Side-chain chemistry at an antibody interface with a SpoVG family protein

The site considered here, on a SpoVG family protein from Ezakiella, poses a mixed chemical problem. It combines a histidine-bearing loop, a strand with exposed backbone groups, and a helical surface where hydrophobic residues lie among charges of both signs. An antibody Fv must cover the nonpolar patches while accommodating the polar groups between them. All structures and binding effects described here come from computation, not experiment.

The target sequence is: MEITSVNVRLMENTGKLKAVCKVVMDDELAIHELKIIEGIHGLFIAMPSRQVKDEYFDIVHPVTNTMRKKMEEAIFKAYEAELARVD

The starting Fv is: VH: EVQLVESGGGLVQPGGSLRLSCAASGYILIFTHLNWVRQAPGKGLEWVGWINLRNGKTTYAADFKRRFTFSLDTSKSTAYLQMNSLRAEDTAVYYCAKIRVFMNSDASVLAVWGQGTLVTVSS VL: DIQLTQSPSSLSASVGDRVTITCSASQDIDGYLNWYQQKPGKAPKVLIYFASSLYSGVPSRFSGSGSGTDFTLTISSLQPEDFATYYCQQTYTKLLTFGQGTKVEIK

Backbone model:
């Protein structure tokens, strides 16, 4: 399964949420509402989630380490490119 | 993936200075920090600090704040550790290491390490 | 700063033994604890992250458990390549710290 596009929308405020992303897999499946969040050791990616009673659950997530790494690399490369474009 | 190579270690007298380099090759993720860790001979791992590769902000362990300084040369994909007023207890292998922050959490780990460079401080 | 205390400092074991190493934190660090293996002359390697998650490529004989202040690394059946020094390390704060290490030696 391959990532065929990543769209990045930068947040303009100073909060921990840095971007909201859309990922398209194999030109066939779109995943919306991926988020780039500032943590204490750097940025990380949060998958789309839903609140049920005071807990958050992923709506979609990778199930293999290979797919996690592919998504991390593709999304952060697109984020870097978007930062460079608007700079 | 990224590879890290430290250089610049060697023999230096007490009171001297030395600049270590950490050269990155391959793709380096600038959104998670580059760390320095040292290990004295026969001793454990000691975290020195990190530098933010995007904006150059730094954090140091308390024992190193006054004598050690991190910097970046982004044109060369290289981070530096400037060490001043060196003492015998600074004798160690110095590593640079890249932290990975996992998706869906802020869990993190020093995932990629260089081979290390030896600094020996003695008369 | 968060202090991590490993126990034991060293141990001797035979191939096939079950080995248990503990790491105690000076404060609650939730699950933000990693385990590394280091062989002489080499950089450390990741074994376990976030207390119990196995890092990619690490054999399943390694496992981690614990939360809060008390953590355990277990090797279910010690192999010849497992004789090394093991370190715990916390990421709960931006000031990272390591345990003092546990050396596992052949009996």
């Amino acid at each position: 399964m391959e990532i065929t596009s990543v769209n990045v929308r930068l947040m303009e405020n100073t909060g921990k949420l840095k971007a909201v992303c859309k990922v398209v897999m194999d030109d066939e499946l779109a995943i919306h509402e991926l988020k780039i969040i500032e943590g204490i050791h750097g940025l990380f990616i949060a998958m789309p989630s839903r609140q049920v009673k005071d807990e958050y659950f992923d709506i979609v997530h990778p199930v293999t380490n290979t797919m996690r790494k592919k998504m991390e690399e593709a999304i952060f490369k697109a984020y870097e490119a978007e930062l460079a474009r608007v700079d | 993936e990224v590879q890290l190579v430290e250089s610049g270690g060697g023999l230096v007298q007490p009171g001297g200075s030395l600049r270590l380099s950490c050269a990155a090759s391959g793709y380096i993720l600038i959104f998670t920090h580059l760390n320095w860790v040292r290990q004295a001979p026969g001793k454990g791992l000691e975290w020195v600090g990190w530098i933010n590769l995007r904006n150059g902000k730094t954090t140091y362990a308390a024992d190193f704040k006054r004598r050690f300084t991190f910097s970046l040369d982004t044109s060369k994909s290289t981070a530096y550790l400037q060490m001043n007023s060196l003492r015998a207890e600074d004798t160690a292998v110095y590593y640079c290491a890249k932290i990975r922050v996992f998706m869906n959490s802020d869990a993190s780990v020093l995932a990629v390490w260089g081979q290390g460079t030896l600094v020996t401080v003695s008369s | 700063d968060i202090q991590l205390t490993q126990s034991p400092s060293s141990l001797s074991a035979s191939v096939g033994d079950r080995v248990t190493i503990t790491c105690s934190a000076s404060q609650d660090i939730d699950g933000y604890l990693n385990w590394y293996q280091q062989k002489p002359g080499k950089a450390p390697k990741v074994l376990i992250y976030f207390a119990s998650s196995l890092y990619s490529g690490v054999p399943s004989r390694f496992s981690g458990s614990g939360s809060g202040t008390d953590f355990t690394l277990t090797i279910s059946s010690l192999q010849p390549e497992d004789f090394a020094t093991y370190y715990c390390q916390q990421t709960y704060t931006k000031l990272l710290t390591f345990g003092q290490g546990t050396k596992v030696e052949i009996k």

Numbering is sequential along each chain. Antibody residues are marked VH or VL, and unmarked residues belong to the target. Initially, VH CDR-H1 lies against the helix around Phe76, CDR-H3 forms backbone hydrogen bonds with the strand at Ile45, and both chains surround His41. Each step is compared with the parent sequence, the best design up to that point.

The first step combines VH L29P, at a CDR-H1 leucine resting on Phe76, with VH S105R, at a CDR-H3 serine that only grazes Phe44. Computed binding goes down, and the variant is not carried forward. Its placement is too uncertain to describe contacts. Proline may restrict the loop, or arginine may crowd the strand, but their effects cannot be separated.

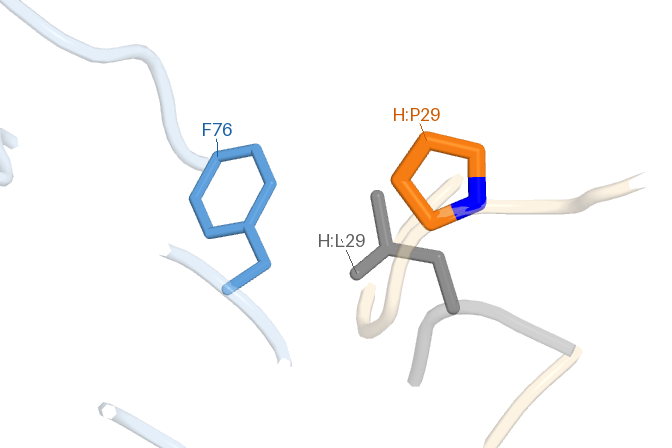
VH L29P is shown beside Phe76, with the old side chain gray, the new one orange and the target blue. Only one of the repeated predictions is pictured each time, with dashes for its possible hydrogen bonds; the text follows the consensus of the predictions, so the two can differ.

Next, VH Y27D replaces a tyrosine that touches Lys77 and hydrogen-bonds to Glu80, while VH N104W replaces an asparagine hydrogen-bonded to Asp58 and the backbones of Ile45 and Met47. The pair lowers computed binding and yields no dependable complex. Aspartate could be repelled by Glu80, and tryptophan is unlikely to reproduce the asparagine's compact polar contacts. Either might be responsible.

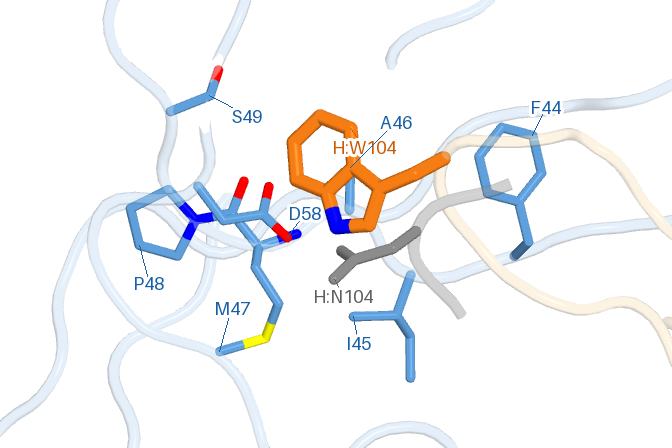
VH N104W, laid onto the parent's pose, is shown with Ile45, Met47 and Asp58.

VH S108T adds a methyl group to a CDR-H3 serine lying against His41. Computed binding falls, so the serine stays. With no reliable pose to inspect, one can only suggest that a branched side chain fits poorly here.

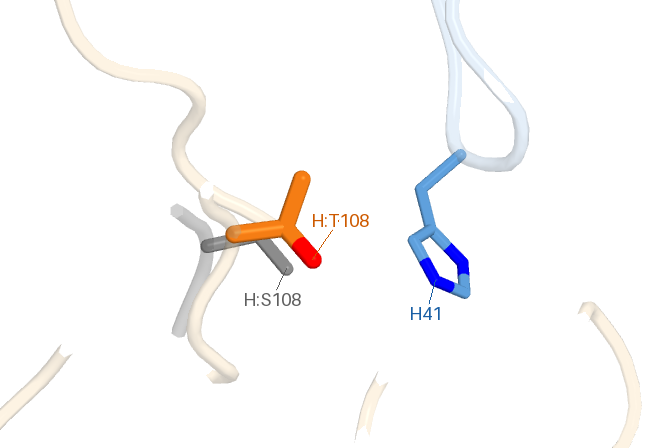
VH S108T is shown next to His41.

VH L29Q puts an amide in place of the leucine on Phe76. Computed binding is essentially unchanged, and the parent sequence stands. Glutamine still meets the ring, suggesting that this contact does not require a hydrophobic side chain.

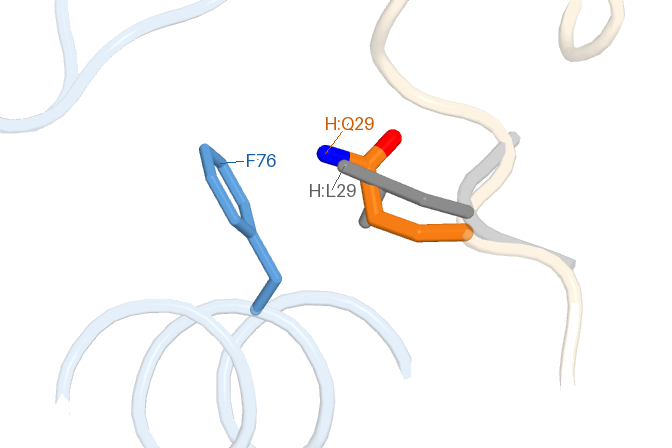
VH L29Q is shown with Phe76.

The following step pairs VH D106G, at a CDR-H3 aspartate against Phe44, with VL S56E, at a CDR-L2 serine that brushes Asn65. Computed binding goes up, and both mutations enter the parent sequence. VL Glu56 forms a salt bridge with Lys69, while VH Gly106 hardly reaches Phe44. VH Arg100 also now lies near the like-charged Lys69. The new ion pair may help, as may removing a carboxylate from an aromatic face, but neither mutation is tested alone.

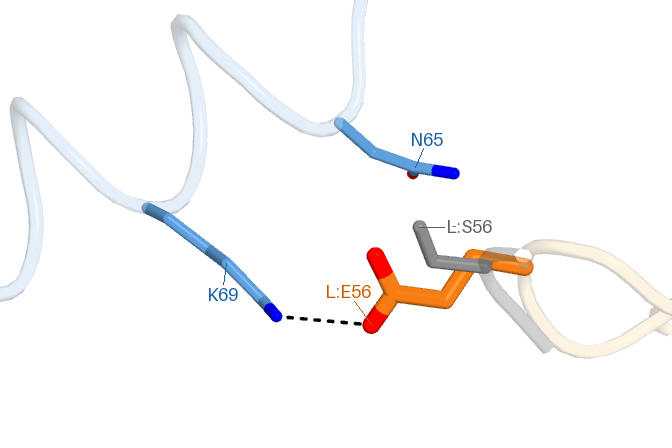
VL S56E is shown with Asn65 and Lys69.

VH V101M lengthens a CDR-H3 valine that contacts His41, Gly42 and Phe44. Computed binding holds level, and valine is retained. Methionine additionally reaches Leu43, but VL Thr91 no longer packs against His41, so gain and loss may cancel.

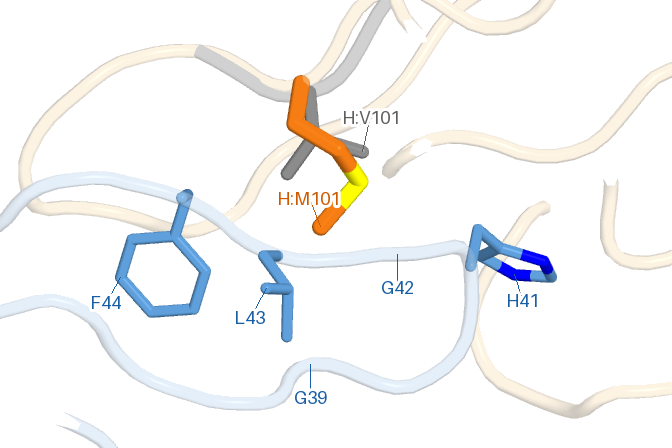
VH V101M is shown alongside His41, Gly42, Leu43 and Phe44.

VH L29N returns to the leucine over Phe76. Computed binding rises, and the mutation joins the parent sequence. Asparagine keeps the Phe76 contact; elsewhere, VL Glu56 settles against Asn65 and VH Met103 stops packing on Glu72. These shifts do not clearly explain the gain. Since glutamine was neutral in an earlier parent, the shorter length or backbone preferences of asparagine may matter more than polarity alone.

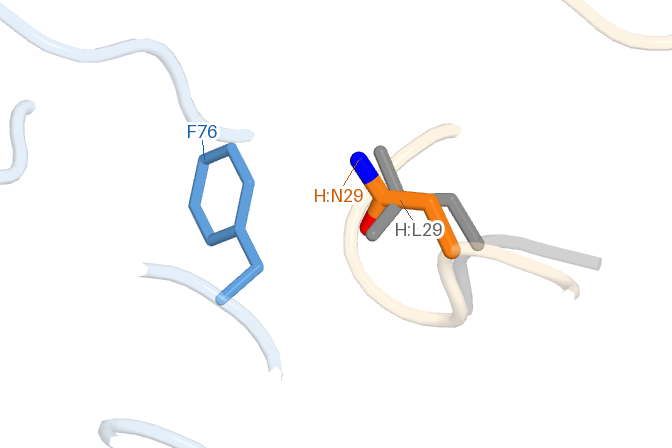
VH L29N is shown beside Phe76.

In CDR-H2, VH R54Y replaces an arginine lying on Leu83. Computed binding goes up, making this variant the parent sequence. Tyrosine covers the same leucine, while VH Val101 loses contact with Gly42. An uncharged aromatic ring is plausibly a better partner for this nonpolar patch than a charged, flexible chain.

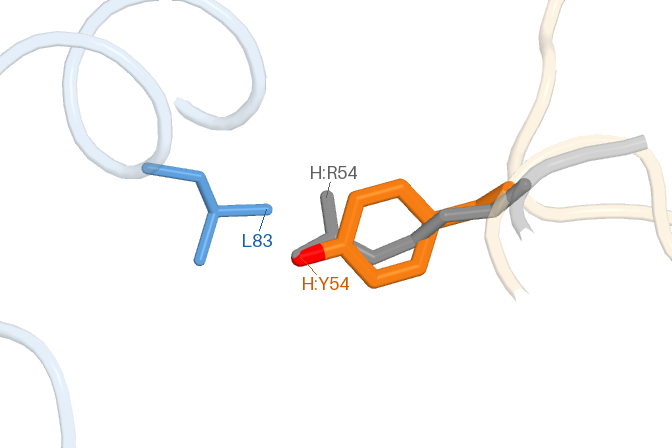
VH R54Y is shown with Leu83.

VL E56D shortens the glutamate paired with Lys69. There is no appreciable change in computed binding, and glutamate remains. Aspartate preserves the salt bridge and both touches and hydrogen-bonds to Asn65. Either acid apparently serves, with no net benefit from the extra hydrogen bond.

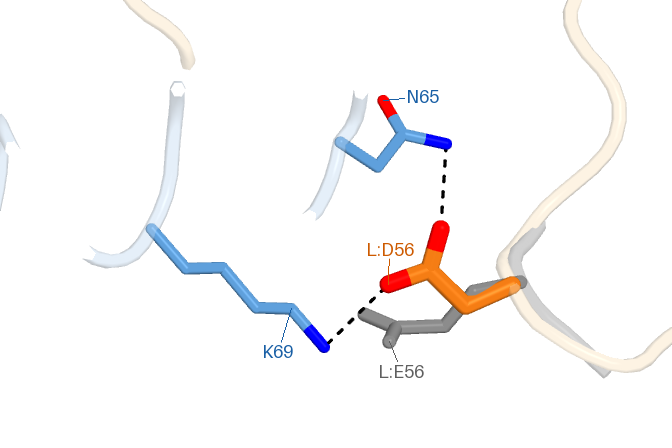
VL E56D is shown with Asn65 and Lys69.

VH F102Q removes a CDR-H3 ring that only skims Phe44 and Glu72. Computed binding stays about the same, and the mutation is not adopted. Glutamine remains marginally in touch with Phe44, VH Val101 regains Gly42, and VL Thr91 loses its packing on His41. The ring probably contributes little to the interface.

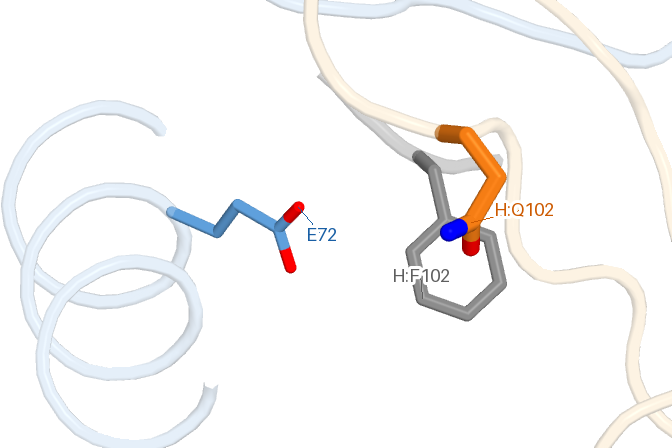
VH F102Q is shown near Glu72.

VH R100W replaces the CDR-H3 arginine that forms a salt bridge with Glu72 while lying against the like-charged Lys69. Computed binding goes down, and the arginine is kept. Tryptophan offers only a hydrogen bond to Glu72. The ion pair and the packing on Lys69 seem to be worth more than relief from the repulsion.

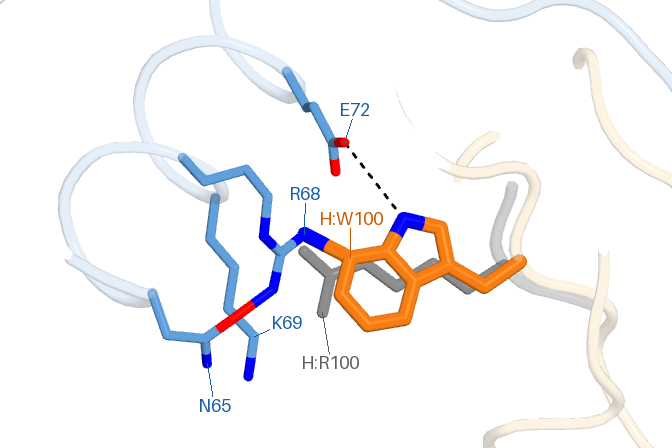
VH R100W is shown with Asn65, Arg68, Lys69 and Glu72.

VH S108K introduces a long, charged side chain at the serine against His41. Computed binding drops sharply, and the variant is discarded. Lysine still touches His41 and VH Met103 gains Met71, but VH Val101 loses His41 and VH Asn104 loses its hydrogen bonds to Met47 and Asp58. Together with the threonine result, this suggests a tight position where added bulk displaces CDR-H3.

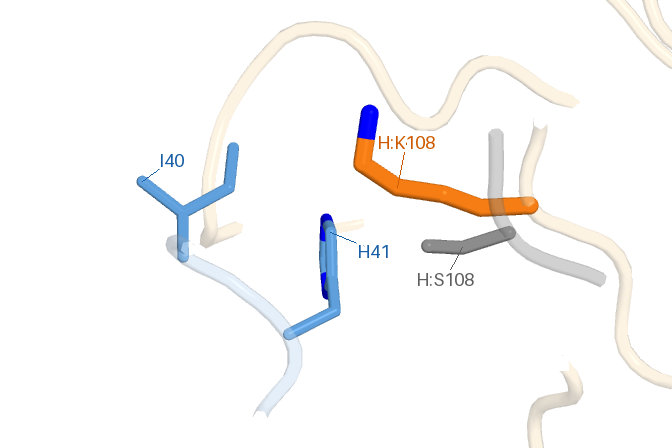
VH S108K is shown beside Ile40 and His41.

VL L96N exchanges a CDR-L3 leucine that packs against His41 for a polar residue. The result is a fall in computed binding, so leucine stays. Asparagine scarcely reaches the histidine, probably leaving its ring less well enclosed.

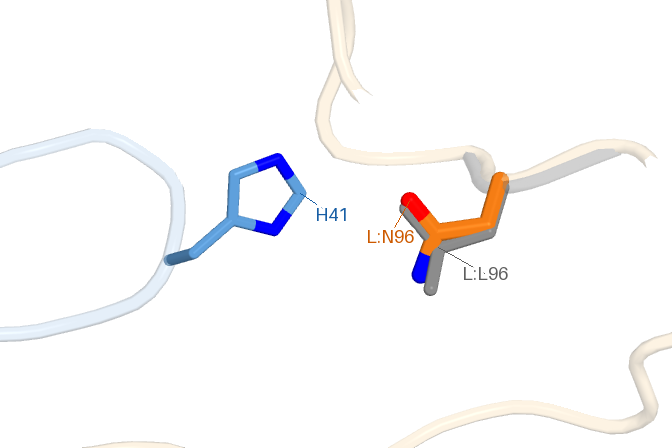
VL L96N is shown with His41.

Two CDR-H1 mutations come next. VH Y27F removes the hydroxyl from a tyrosine now resting on Glu73 and Lys77. VH F31W enlarges a phenylalanine that sits among Leu43, Phe76, Tyr79, Glu80 and Leu83 and shares a backbone hydrogen bond with Leu43. Computed binding falls steeply, and neither is kept. No trustworthy pose emerges. Tryptophan may overfill the pocket, although a role for the lost hydroxyl cannot be excluded.

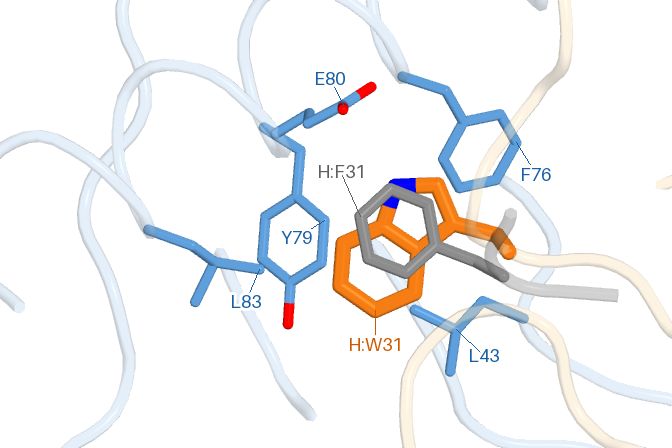
VH F31W, laid onto the parent's pose, is shown among Leu43, Phe76, Tyr79, Glu80 and Leu83.

VL Y55R alters a CDR-L2 tyrosine that has no consistent contact with the target. Computed binding goes down by a large margin, and the tyrosine is retained. Arginine makes no stable target contact either, but VH Ile99 loses His41. Direct contacts do not explain so large an effect; the tyrosine may support CDR-H3 from within the antibody.

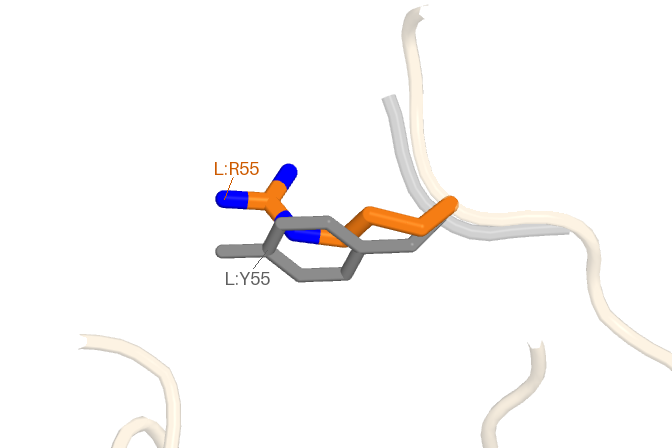
VL Y55R is shown with the parent laid onto the variant's pose and no target residue close enough to draw.

The best design overall carries VH L29N, R54Y and D106G together with VL S56E. Its computed binding is far above that of the starting Fv, and its interface is predicted with confidence.

Its sequence is: VH: EVQLVESGGGLVQPGGSLRLSCAASGYINIFTHLNWVRQAPGKGLEWVGWINLYNGKTTYAADFKRRFTFSLDTSKSTAYLQMNSLRAEDTAVYYCAKIRVFMNSGASVLAVWGQGTLVTVSS VL: DIQLTQSPSSLSASVGDRVTITCSASQDIDGYLNWYQQKPGKAPKVLIYFASSLYEGVPSRFSGSGSGTDFTLTISSLQPEDFATYYCQQTYTKLLTFGQGTKVEIK

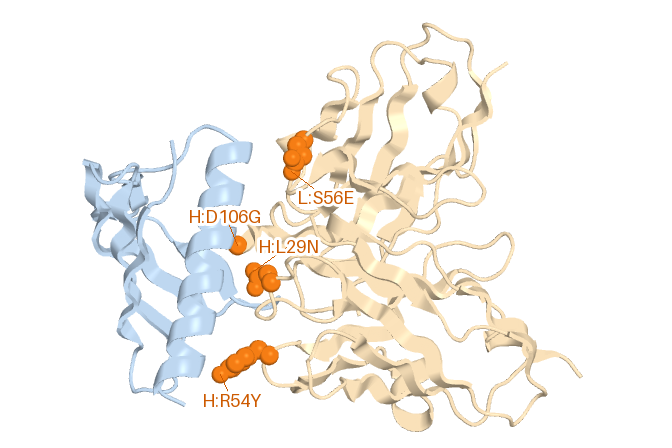
The final complex is shown with the target pale blue, the Fv pale orange and the mutated side chains as orange spheres.

For this target, the predictions favor close enclosure of His41, with a small serine at VH 108 and hydrophobic packing from VH Ile99, VH Val101 and VL Leu96. Along the strand, the modelled interface rests on VH Asn104, which hydrogen-bonds to Ile45, Met47 and Asp58, and on the nonpolar contacts of VH Met103. On the helix, the favored arrangement has VH Phe31 in the pocket around Phe76 and Tyr79, asparagine at VH 29, and tyrosine at VH 54 over Leu83. The helix's charges are met by VH Arg100 at Glu72 and by either acid at VL 56 opposite Lys69, the latter gained together with glycine at VH 106.

The predictions argue against enlarging VH Ser108, making VL Leu96 polar, giving up the VH Arg100 salt bridge, or replacing VL Tyr55 with arginine despite its lack of target contacts. Tryptophan at VH 31 or 104 and proline at VH 29 also warrant caution, though each is seen only alongside a second mutation.